The target is RecX, a regulatory protein from a bacterium of the FCB group. The site in question is largely helical, with adjoining loops and strands, and mixes hydrophobic and charged side chains.

Target sequence: MTMPTITDITPRGSGGRRERKVTIDGERILTITEETFLRFGLFDGQAMDPERLQEVELADGVSRAMAEAHRLIDHRMRTRRELAVKLKSRGRVDEVIDQVLDRLEHAGLIDDGRFARLWIDERLRRRPAGLSLLRRELRQKGIDAEIVETALEESASGEGETERAYEALRRQSHRYARLDRDAAHRRMVAFLGRRGFGQAVIYQVVHRVLDEIEEFRN

The starting design is a 69-residue minibinder: SDDYHVYYPRDELEENISMFREFLERAKEVGNPDKARQGFEVLKRILESNGATDLLREAERLYEAFLAS

Here is the predicted structure of the unmutated complex.
């Protein structure tokens, strides 16, 4: 049995889509990226046993998926999970996807911690939110729980959460001015609760705003 | 321009230089200078698209040494 052998390698395509068409035993055609061609040092006459072929095919898949991921990242910042989903939807297998994502993380081109911190800042500029809501929204993006908690501690907790709750409620205070205290209290608690503020924060802020409303009336 | 751009981390670009040395050795062993030229053209495109001018100069020196041998 003779070993499968490369019988021809020719360029294919143009511009950034240049590839190499590798013919094995005059019959099987394998089209690979130019990076894969260089990496494996392919020449006419080389043996291409099944194990070697699998290595080349895997590296080619990684090379192509890396290019796709770079285009997506150039467009905008993305989480690890978002990239995984997009690569999967384009037919990439998990082994390829994992290698691509690991290389991008190693290079610092994806970073879910940085994503979470920037997202929190932008999210809070749009509408007030407490930690519970931010945590849920970040988890829905597929970011690891430890990364989410670290980002929240750095960007959203402490005195900042209490002040966000107070400002959100104070801007709504005209809506409560004609209600009795109990009715206003219930509505304020519900409003802050829907925005994900914790009970201790809600209690503190609601009482503060109610007292301010009553002082204004007097 | 709007070239299809494949970004490589620096350590992967340096690995491509090492692979190119091996590519040139194989091209010399089989007596195929056109394959050496093809490998150089591929590496040059990769390095230029990544702005790696120092590595491009190294690739050029390797290729010139190959041609002189």
């Amino acid at each position: 049995m003779t070993m499968p052998t490369i019988t021809d390698i020719t360029p294919r395509g143009s511009g950034g889509r240049r590839e190499r068409k590798v013919t094995i035993d005059g019959e099987r055609i394998l089209t690979i990226t130019e990076e894969t061609f260089l990496r494996f040092g392919l020449f006419d006459g080389q043996a291409m046993d099944p194990e070697r072929l699998q290595e080349v095919e895997l590296a080619d898949g990684v090379s192509r998926a890396m290019a796709e991921a770079h285009r997506l990242i150039d467009h905008r910042m993305r989480t690890r999970r978002e990239l995984a989903v997009k690569l999967k939807s384009r037919g990439r297998v998990d082994e390829v996807i994992d290698q691509v994502l690991d290389r991008l993380e190693h290079a610092g081109l994806i970073d879910d911690g940085r994503f979470a911190r920037l997202w929190i800042d932008e999210r809070l500029r749009r509408r007030p939110a407490g930690l519970s809501l931010l945590r849920r929204e970040l988890r829905q993006k597929g970011i690891d729980a430890e990364i989410v908690e670290t980002a929240l501690e750095e960007s959203a907790s402490g005195e900042g959460e209490t002040e966000r709750a107070y400002e959100a409620l104070r801007r709504q205070s005209h809506r409560y001015a004609r209600l009795d205290r109990d009715a206003a209290h219930r509505r304020m608690v519900a409003f802050l609760g829907r925005r994900g503020f914790g009970q201790a924060v809600i209690y503190q802020v609601v009482h503060r705003v109610l007292d301010e409303i009553e002082e204004f009336r007097n | 321009s709007d070239d299809y751009h494949v970004y490589y981390p620096r350590d992967e670009l340096e690995e491509n230089i090492s692979m190119f040395r091996e590519f040139l050795e194989r091209a010399k062993e089989v007596g195929n200078p056109d394959k050496a030229r093809q490998g150089f053209e591929v590496l040059k495109r990769i390095l230029e698209s990544n702005g790696a001018t120092d590595l491009l100069r190294e690739a050029e020196r390797l290729y010139e040494a190959f041609l002189a041998s």

Each step edits the incumbent, the best binder so far. All structures and binding effects here are computed estimates, and only experiments could confirm them.

Problem 1. Can a variant with Phe23 to Glu and Arg45 to Asn be expected to out-bind the starting design?

Solution. No, it is predicted to fall far short, and the start remains the incumbent. Phe23, in the binder's first helix, lies against target Phe37, Leu38, Gly41 and Phe43, while Arg45, in its second, forms a salt bridge with target Glu34. The variant cannot be placed reliably. Putting a charge on a hydrophobic patch and removing an ion pair could each be costly.

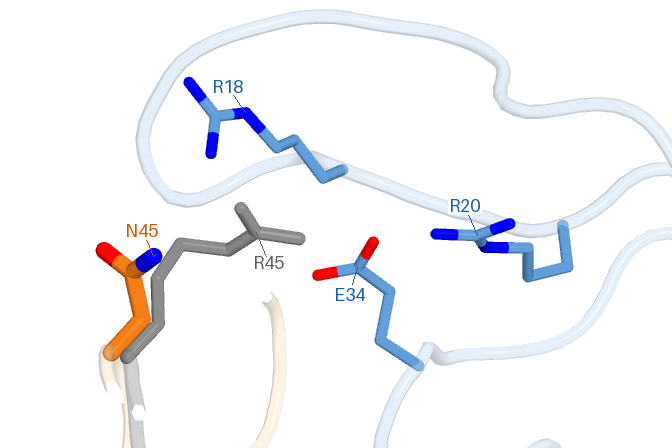
Arg45 to Asn, overlaid on the earlier pose near target Arg18, Arg20 and Glu34, with the old side chain gray, the new one orange and target residues blue. Each close-up shows one of several predicted models, with close polar atoms joined by dashes; the text counts only contacts that most of the models share.

Problem 2. Do Val6 to Met, Arg26 to Met, Leu43 to Phe and Arg45 to Glu weaken predicted binding?

Solution. Yes, greatly, and the edits are dropped. No dependable pose emerges, so the old contacts are the only guide. Methionine cannot reproduce the hydrogen bond from binder Arg26 to the backbone of target Phe40, and glutamate at 45 would face the like charge of target Glu34. Phenylalanine at 43 might also crowd target Leu38.

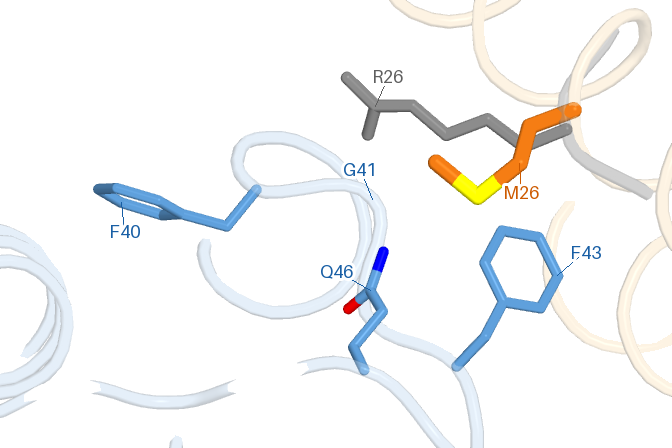
Arg26 to Met, overlaid on the earlier pose near target Phe40, Gly41 and Phe43.

Problem 3. True or false: Asp11 to His, Phe23 to Leu, Leu43 to Met and Ile46 to His change predicted binding very little.

Solution. False; predicted binding deteriorates sharply, and the incumbent stays. Binder Asp11 and Ile46 only graze the target, whereas Phe23 and Leu43 both rest on target Leu38. Leucine may cover that patch less well than an aromatic ring, but with four edits and no trustworthy pose, the blame cannot be assigned.

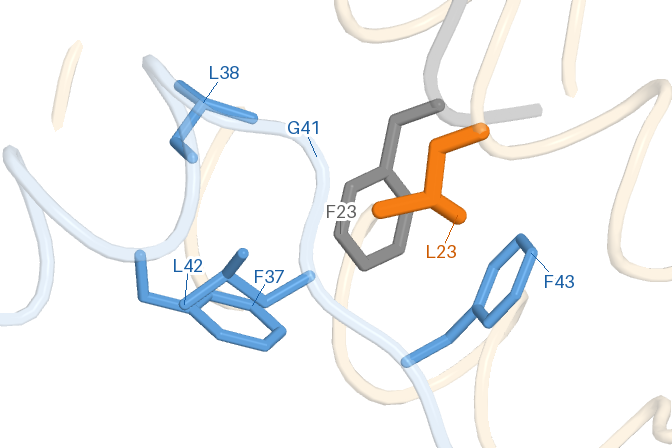
Phe23 to Leu beside target Phe37, Leu38, Gly41, Leu42 and Phe43.

Problem 4. Suppose Val6 to Ile is introduced. What happens to binding?

Solution. The prediction is for little change, so valine stays. In the binder's N-terminal loop, the extra carbon turns a glancing contact with target Ala67 into real packing. Meanwhile binder Tyr4 loses its hydrogen bond to target Arg71, and the two effects may cancel.

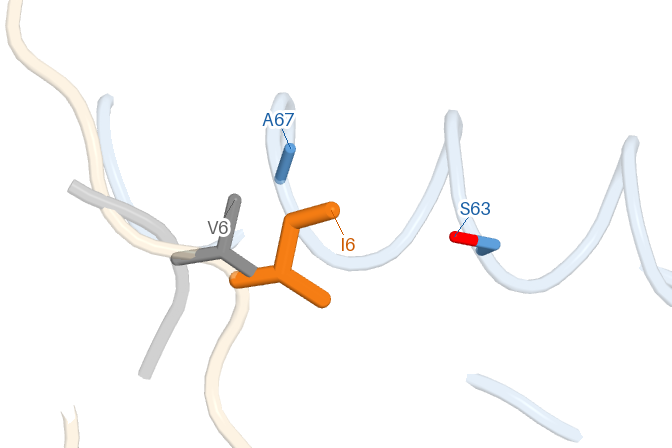
Val6 to Ile beside target Ser63 and Ala67.

Problem 5. In deciding what to keep, should we expect Met19 to Tyr with Lys35 to Asn to bind worse than the incumbent?

Solution. No, the variant is predicted to bind better and becomes the incumbent. In the first helix, Met19 contacts target Arg39, while tyrosine spans both Leu38 and Arg39. In the second, Asn35 keeps lysine's contact with target Phe43 and adds a hydrogen bond to the backbone of target Leu42. Binder Asn16 also settles against target Leu38. Broader packing and a short polar anchor could both help; this step does not separate them.

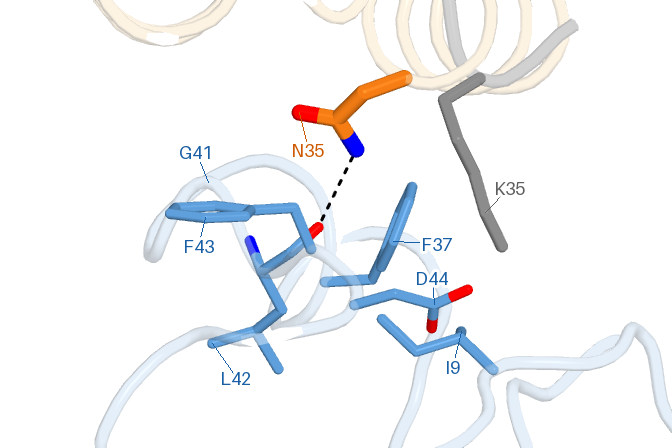
Lys35 to Asn among target residues including Gly41, Leu42 and Phe43.

Problem 6. Can a variant with Asp2 to Glu, Phe20 to Leu, Arg26 to His and Asn32 to Thr out-bind the incumbent?

Solution. No, the prediction is a tie, and nothing is kept. In the first helix, Leu20 still meets target Leu38 and His26 still meets target Phe43. Loop positions 2 and 32 have marginal contact at most, before or after. Preserved packing probably explains the tie, although binder Tyr4 gains a backbone hydrogen bond with target Gly16.

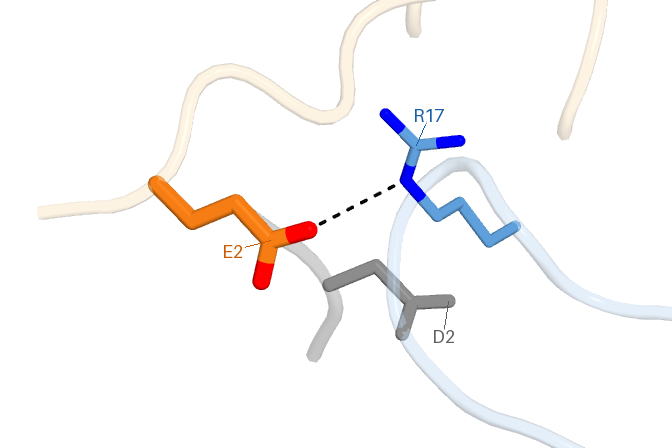
Asp2 to Glu near target Arg17, with the old binder overlaid on the new pose.

Problem 7. Do Tyr4 to Asp, Pro9 to Gln, Lys28 to Leu and Asn32 to Asp make this a weaker binder?

Solution. Yes, far weaker as modelled, so the incumbent stands. Its Tyr4 lies against target Gly16 and its Pro9 against target His70, Ala107 and Leu109, while positions 28 and 32 make little or no contact. The variant finds no convincing pose. Lost loop packing and rigidity are possible causes, as is an effect on the binder's own fold.

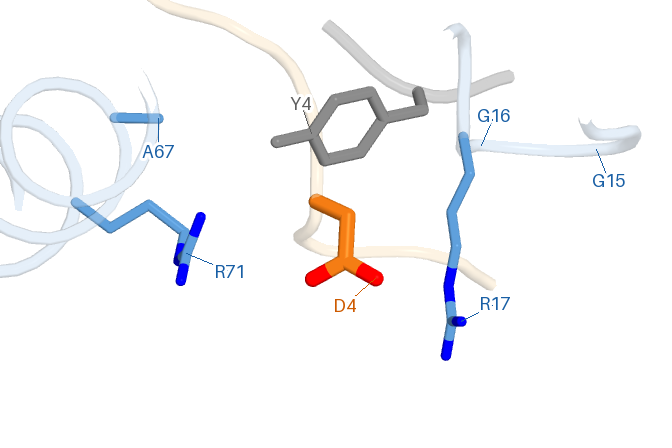
Tyr4 to Asp, overlaid on the earlier pose near target Gly16, Arg17, Ala67 and Arg71.

Problem 8. True or false: Asp2 to Asn, Tyr4 to Thr, Pro9 to Val and Ser49 to Trp leave predicted binding much as it is.

Solution. True, and the incumbent is retained. Binder Asn2 makes no lasting contact, position 4 trades target Gly16 for Arg71, and Val9 keeps only target Leu109. Trp49, in the second helix, newly reaches target Gly16, perhaps offsetting the losses. Neither Tyr4 nor Pro9 appears indispensable.

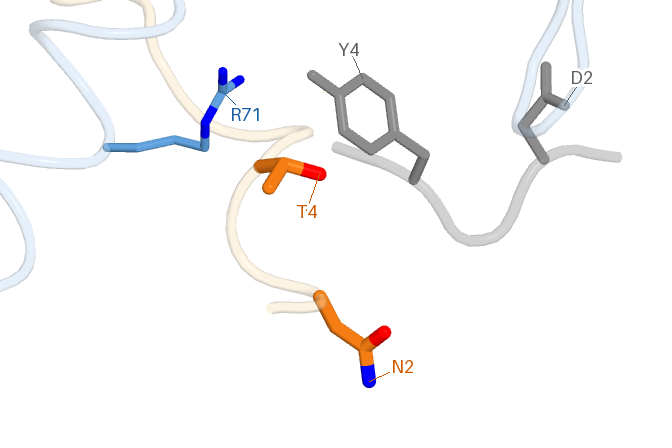
Tyr4 to Thr and Asp2 to Asn with target Arg71, the old binder overlaid on the new pose.

Problem 9. Suppose the binder receives Tyr8 to Lys. How does its binding respond?

Solution. It is predicted to improve, and the edit is carried forward. Tyrosine at this loop position lies against target Glu35 and hydrogen-bonds to it; lysine forms a salt bridge instead. A positive partner plausibly suits this carboxylate, especially with acidic binder residues nearby. Binder Val6 also gains packing against target His70 and Arg71.

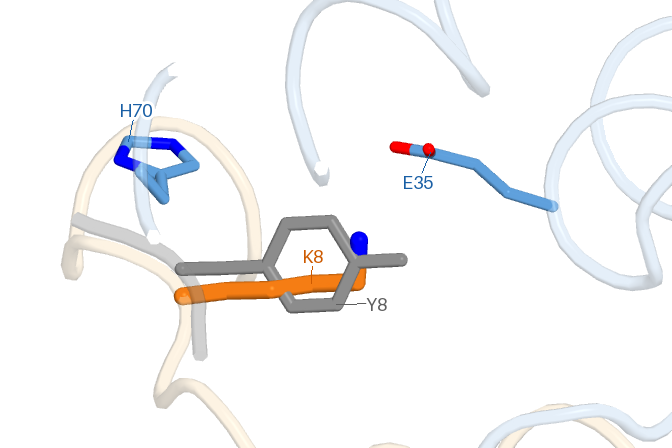
Tyr8 to Lys beside target Glu35 and His70.

Problem 10. Should a design with Lys8 to Tyr and Gly31 to Asn bind worse than the incumbent?

Solution. Yes, it is predicted to be worse and is set aside. Tyrosine still touches target Glu35, but the salt bridge goes, as does the contact of binder Val6 with target Arg71. Loop position 31 has no stable contact either way. Together with the previous step, this points to the loss of lysine.

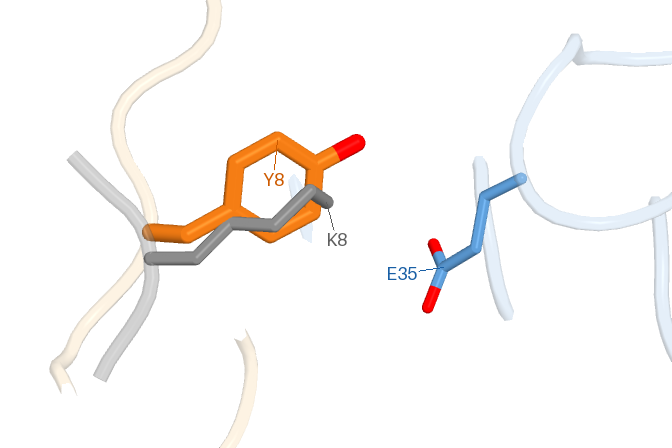
Lys8 to Tyr beside target Glu35.

Problem 11. Can a variant with Glu15 to Asp and Arg45 to Lys out-bind the incumbent?

Solution. No, its computed binding falls short, and neither edit stays. Both keep their charge but shorten their reach. In the first helix, Asp15 loses glutamate's salt bridge to target Arg103. Lys45 only brushes target Arg18 and Glu34, where arginine packs against the former and pairs with the latter. Geometry seems to matter as well as charge, though either edit could dominate.

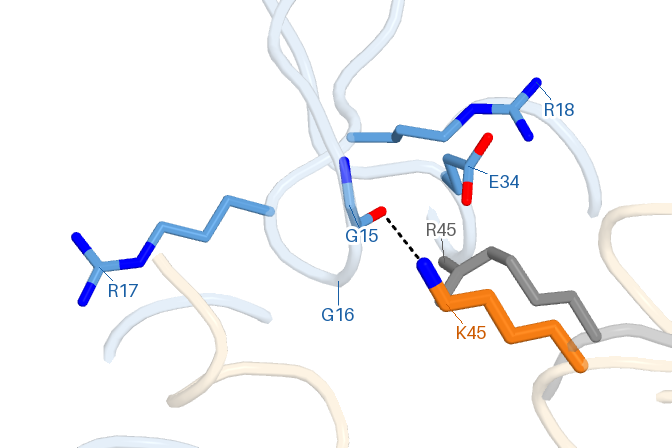
Arg45 to Lys near target Gly15, Arg18 and Glu34.

Problem 12. Do Tyr4 to Asp, Tyr7 to Ile, Val30 to Arg and Leu43 to Ala make this a weaker binder?

Solution. No, a stronger one by prediction, and all four enter the incumbent. The contacts explain little. Asp4 is only loosely near target Arg17 and Arg71, position 7 has no steady contact before or after, and Arg30 meets target Phe43 as valine does. Ala43 largely withdraws from target Leu38 while binder Val42 gains that contact, perhaps because the helix seats differently. Asp4 also appears in step 7, so a losing combination need not condemn each member.

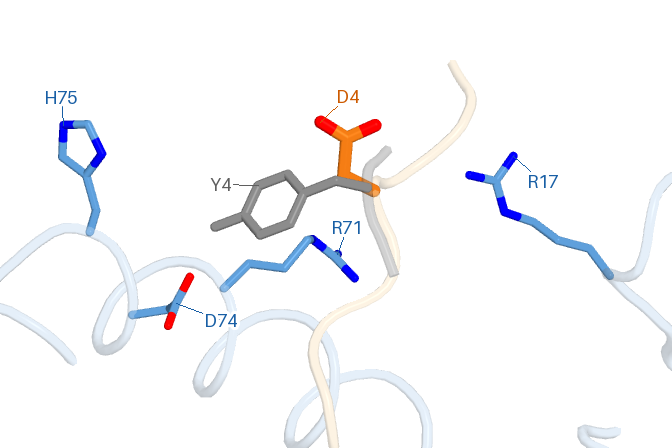
Tyr4 to Asp near target Arg17, Arg71, Asp74 and His75.

Problem 13. True or false: compared with the incumbent, Pro9 to Ala changes predicted binding very little.

Solution. True, so proline remains. Alanine loosens the contact with target His70, but binder Ile7 gains a backbone hydrogen bond to that residue. Binder Val6 moves from target Arg71 and Asp74 to Ala67, and binder Glu12 reaches target Met66. The loop seems able to rearrange and compensate.

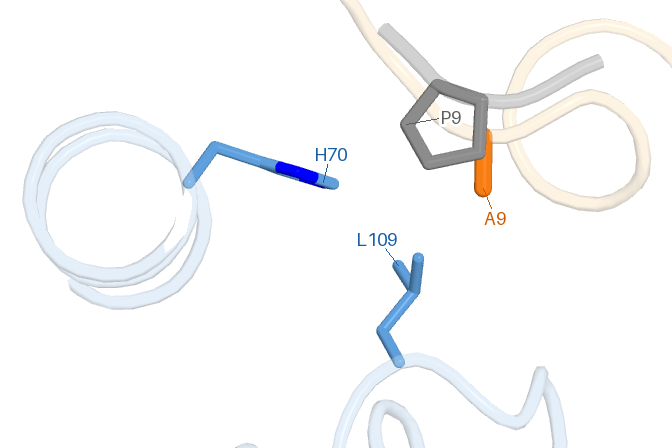
Pro9 to Ala beside target His70 and Leu109.

Problem 14. Suppose Asp3 to Gln, Tyr19 to Gln, Val42 to Arg and Ile46 to Leu are introduced together. What happens to binding?

Solution. It is predicted to weaken greatly, and the variant, which has no reliable pose, is discarded. Binder Val42 nestles against target Glu34, Phe37 and Leu38, where a long, charged arginine may not fit. Glutamine at 19 gives up the ring covering target Leu38 and Arg39. The other edits could also contribute, since Asp3 contacts target Arg71 and Ile46 contacts target Glu34.

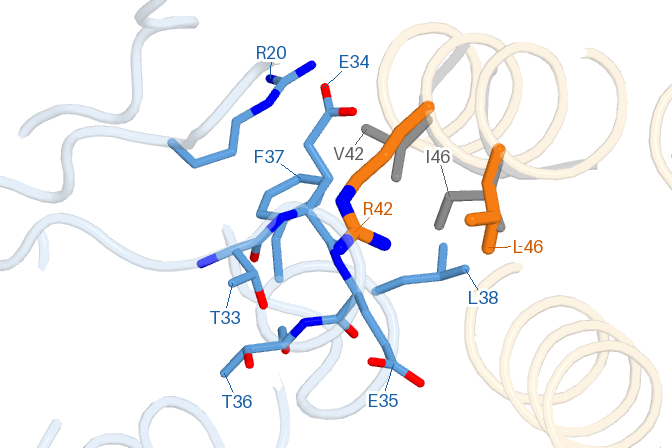
Val42 to Arg and Ile46 to Leu, overlaid on the earlier pose near target Glu34, Phe37 and Leu38.

Problem 15. When choosing between designs, should we expect Val6 to Ala to bind worse than the incumbent?

Solution. No, it is predicted to bind about equally, and valine is kept. Alanine retains target His70 and Arg71 and loses only Asp74. Since isoleucine also ties in step 4, this position seems tolerant of modest size changes.

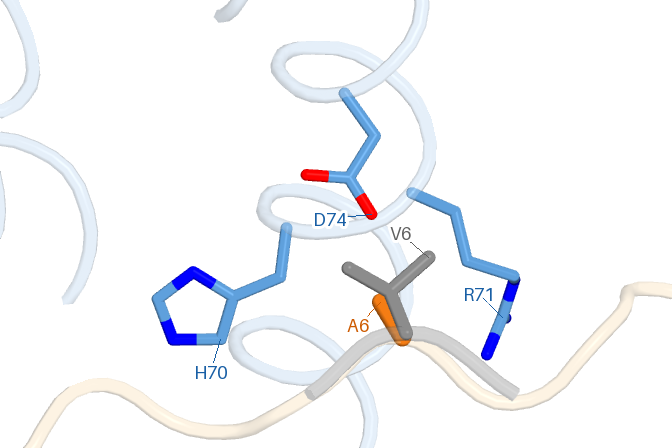
Val6 to Ala beside target His70, Arg71 and Asp74.

Problem 16. Can a variant with Asp2 to Ser and Asn16 to Asp out-bind the incumbent?

Solution. No, it ties in predicted binding and is not adopted. Position 2 has no lasting contact in either form. In the first helix, Asp16 replaces a hydrogen bond to target Glu35 with a like-charge encounter. However, a similar encounter involving binder Glu15 disappears, and binder Ile46 gains contact with target Glu35, which may balance the cost.

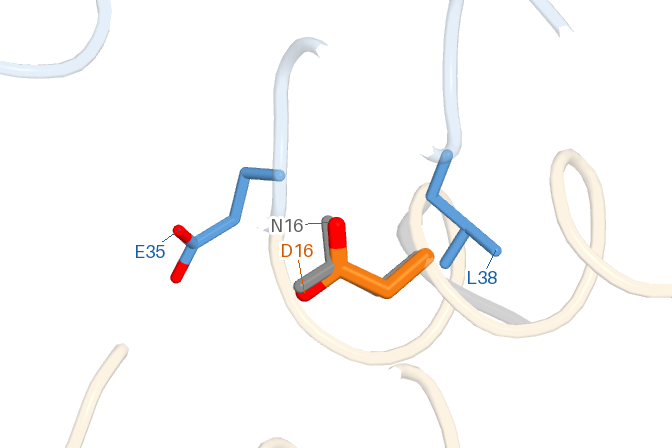
Asn16 to Asp beside target Glu35 and Leu38.

The best design overall comes from step 12 and is predicted to bind far better than the start. It carries Tyr4 to Asp, Tyr7 to Ile, Tyr8 to Lys, Met19 to Tyr, Val30 to Arg, Lys35 to Asn and Leu43 to Ala.

Its sequence: SDDDHVIKPRDELEENISYFREFLERAKERGNPDNARQGFEVAKRILESNGATDLLREAERLYEAFLAS

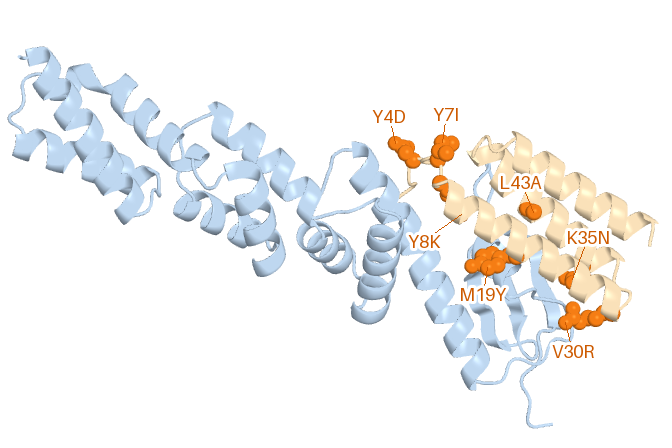
The whole final complex, with the target pale blue, the binder pale orange and side chains that differ from the start as orange spheres.

The predictions favor a binder that covers the hydrophobic patch around target Phe37 and Leu38, with aromatic rings at binder positions 19 and 23, a hydrophobic residue at 20 and a compact one at 42. Alanine at 43 and an asparagine at 35 that bonds to the target backbone both belong to improved combinations.

Around the patch, they favor charged side chains long enough to pair: Lys8 with target Glu35, Glu15 with target Arg103 and Arg45 with target Glu34. Only the benefit of Lys8 is isolated by a single edit. Binder loop positions 2, 4, 6 and 9 accept several substitutions.

Judging from combined edits, the changes to avoid are removing the rings at 19 or 23, placing charge at 23 or 42, enlarging 43, and shortening, neutralizing or reversing the side chains that form the salt bridges.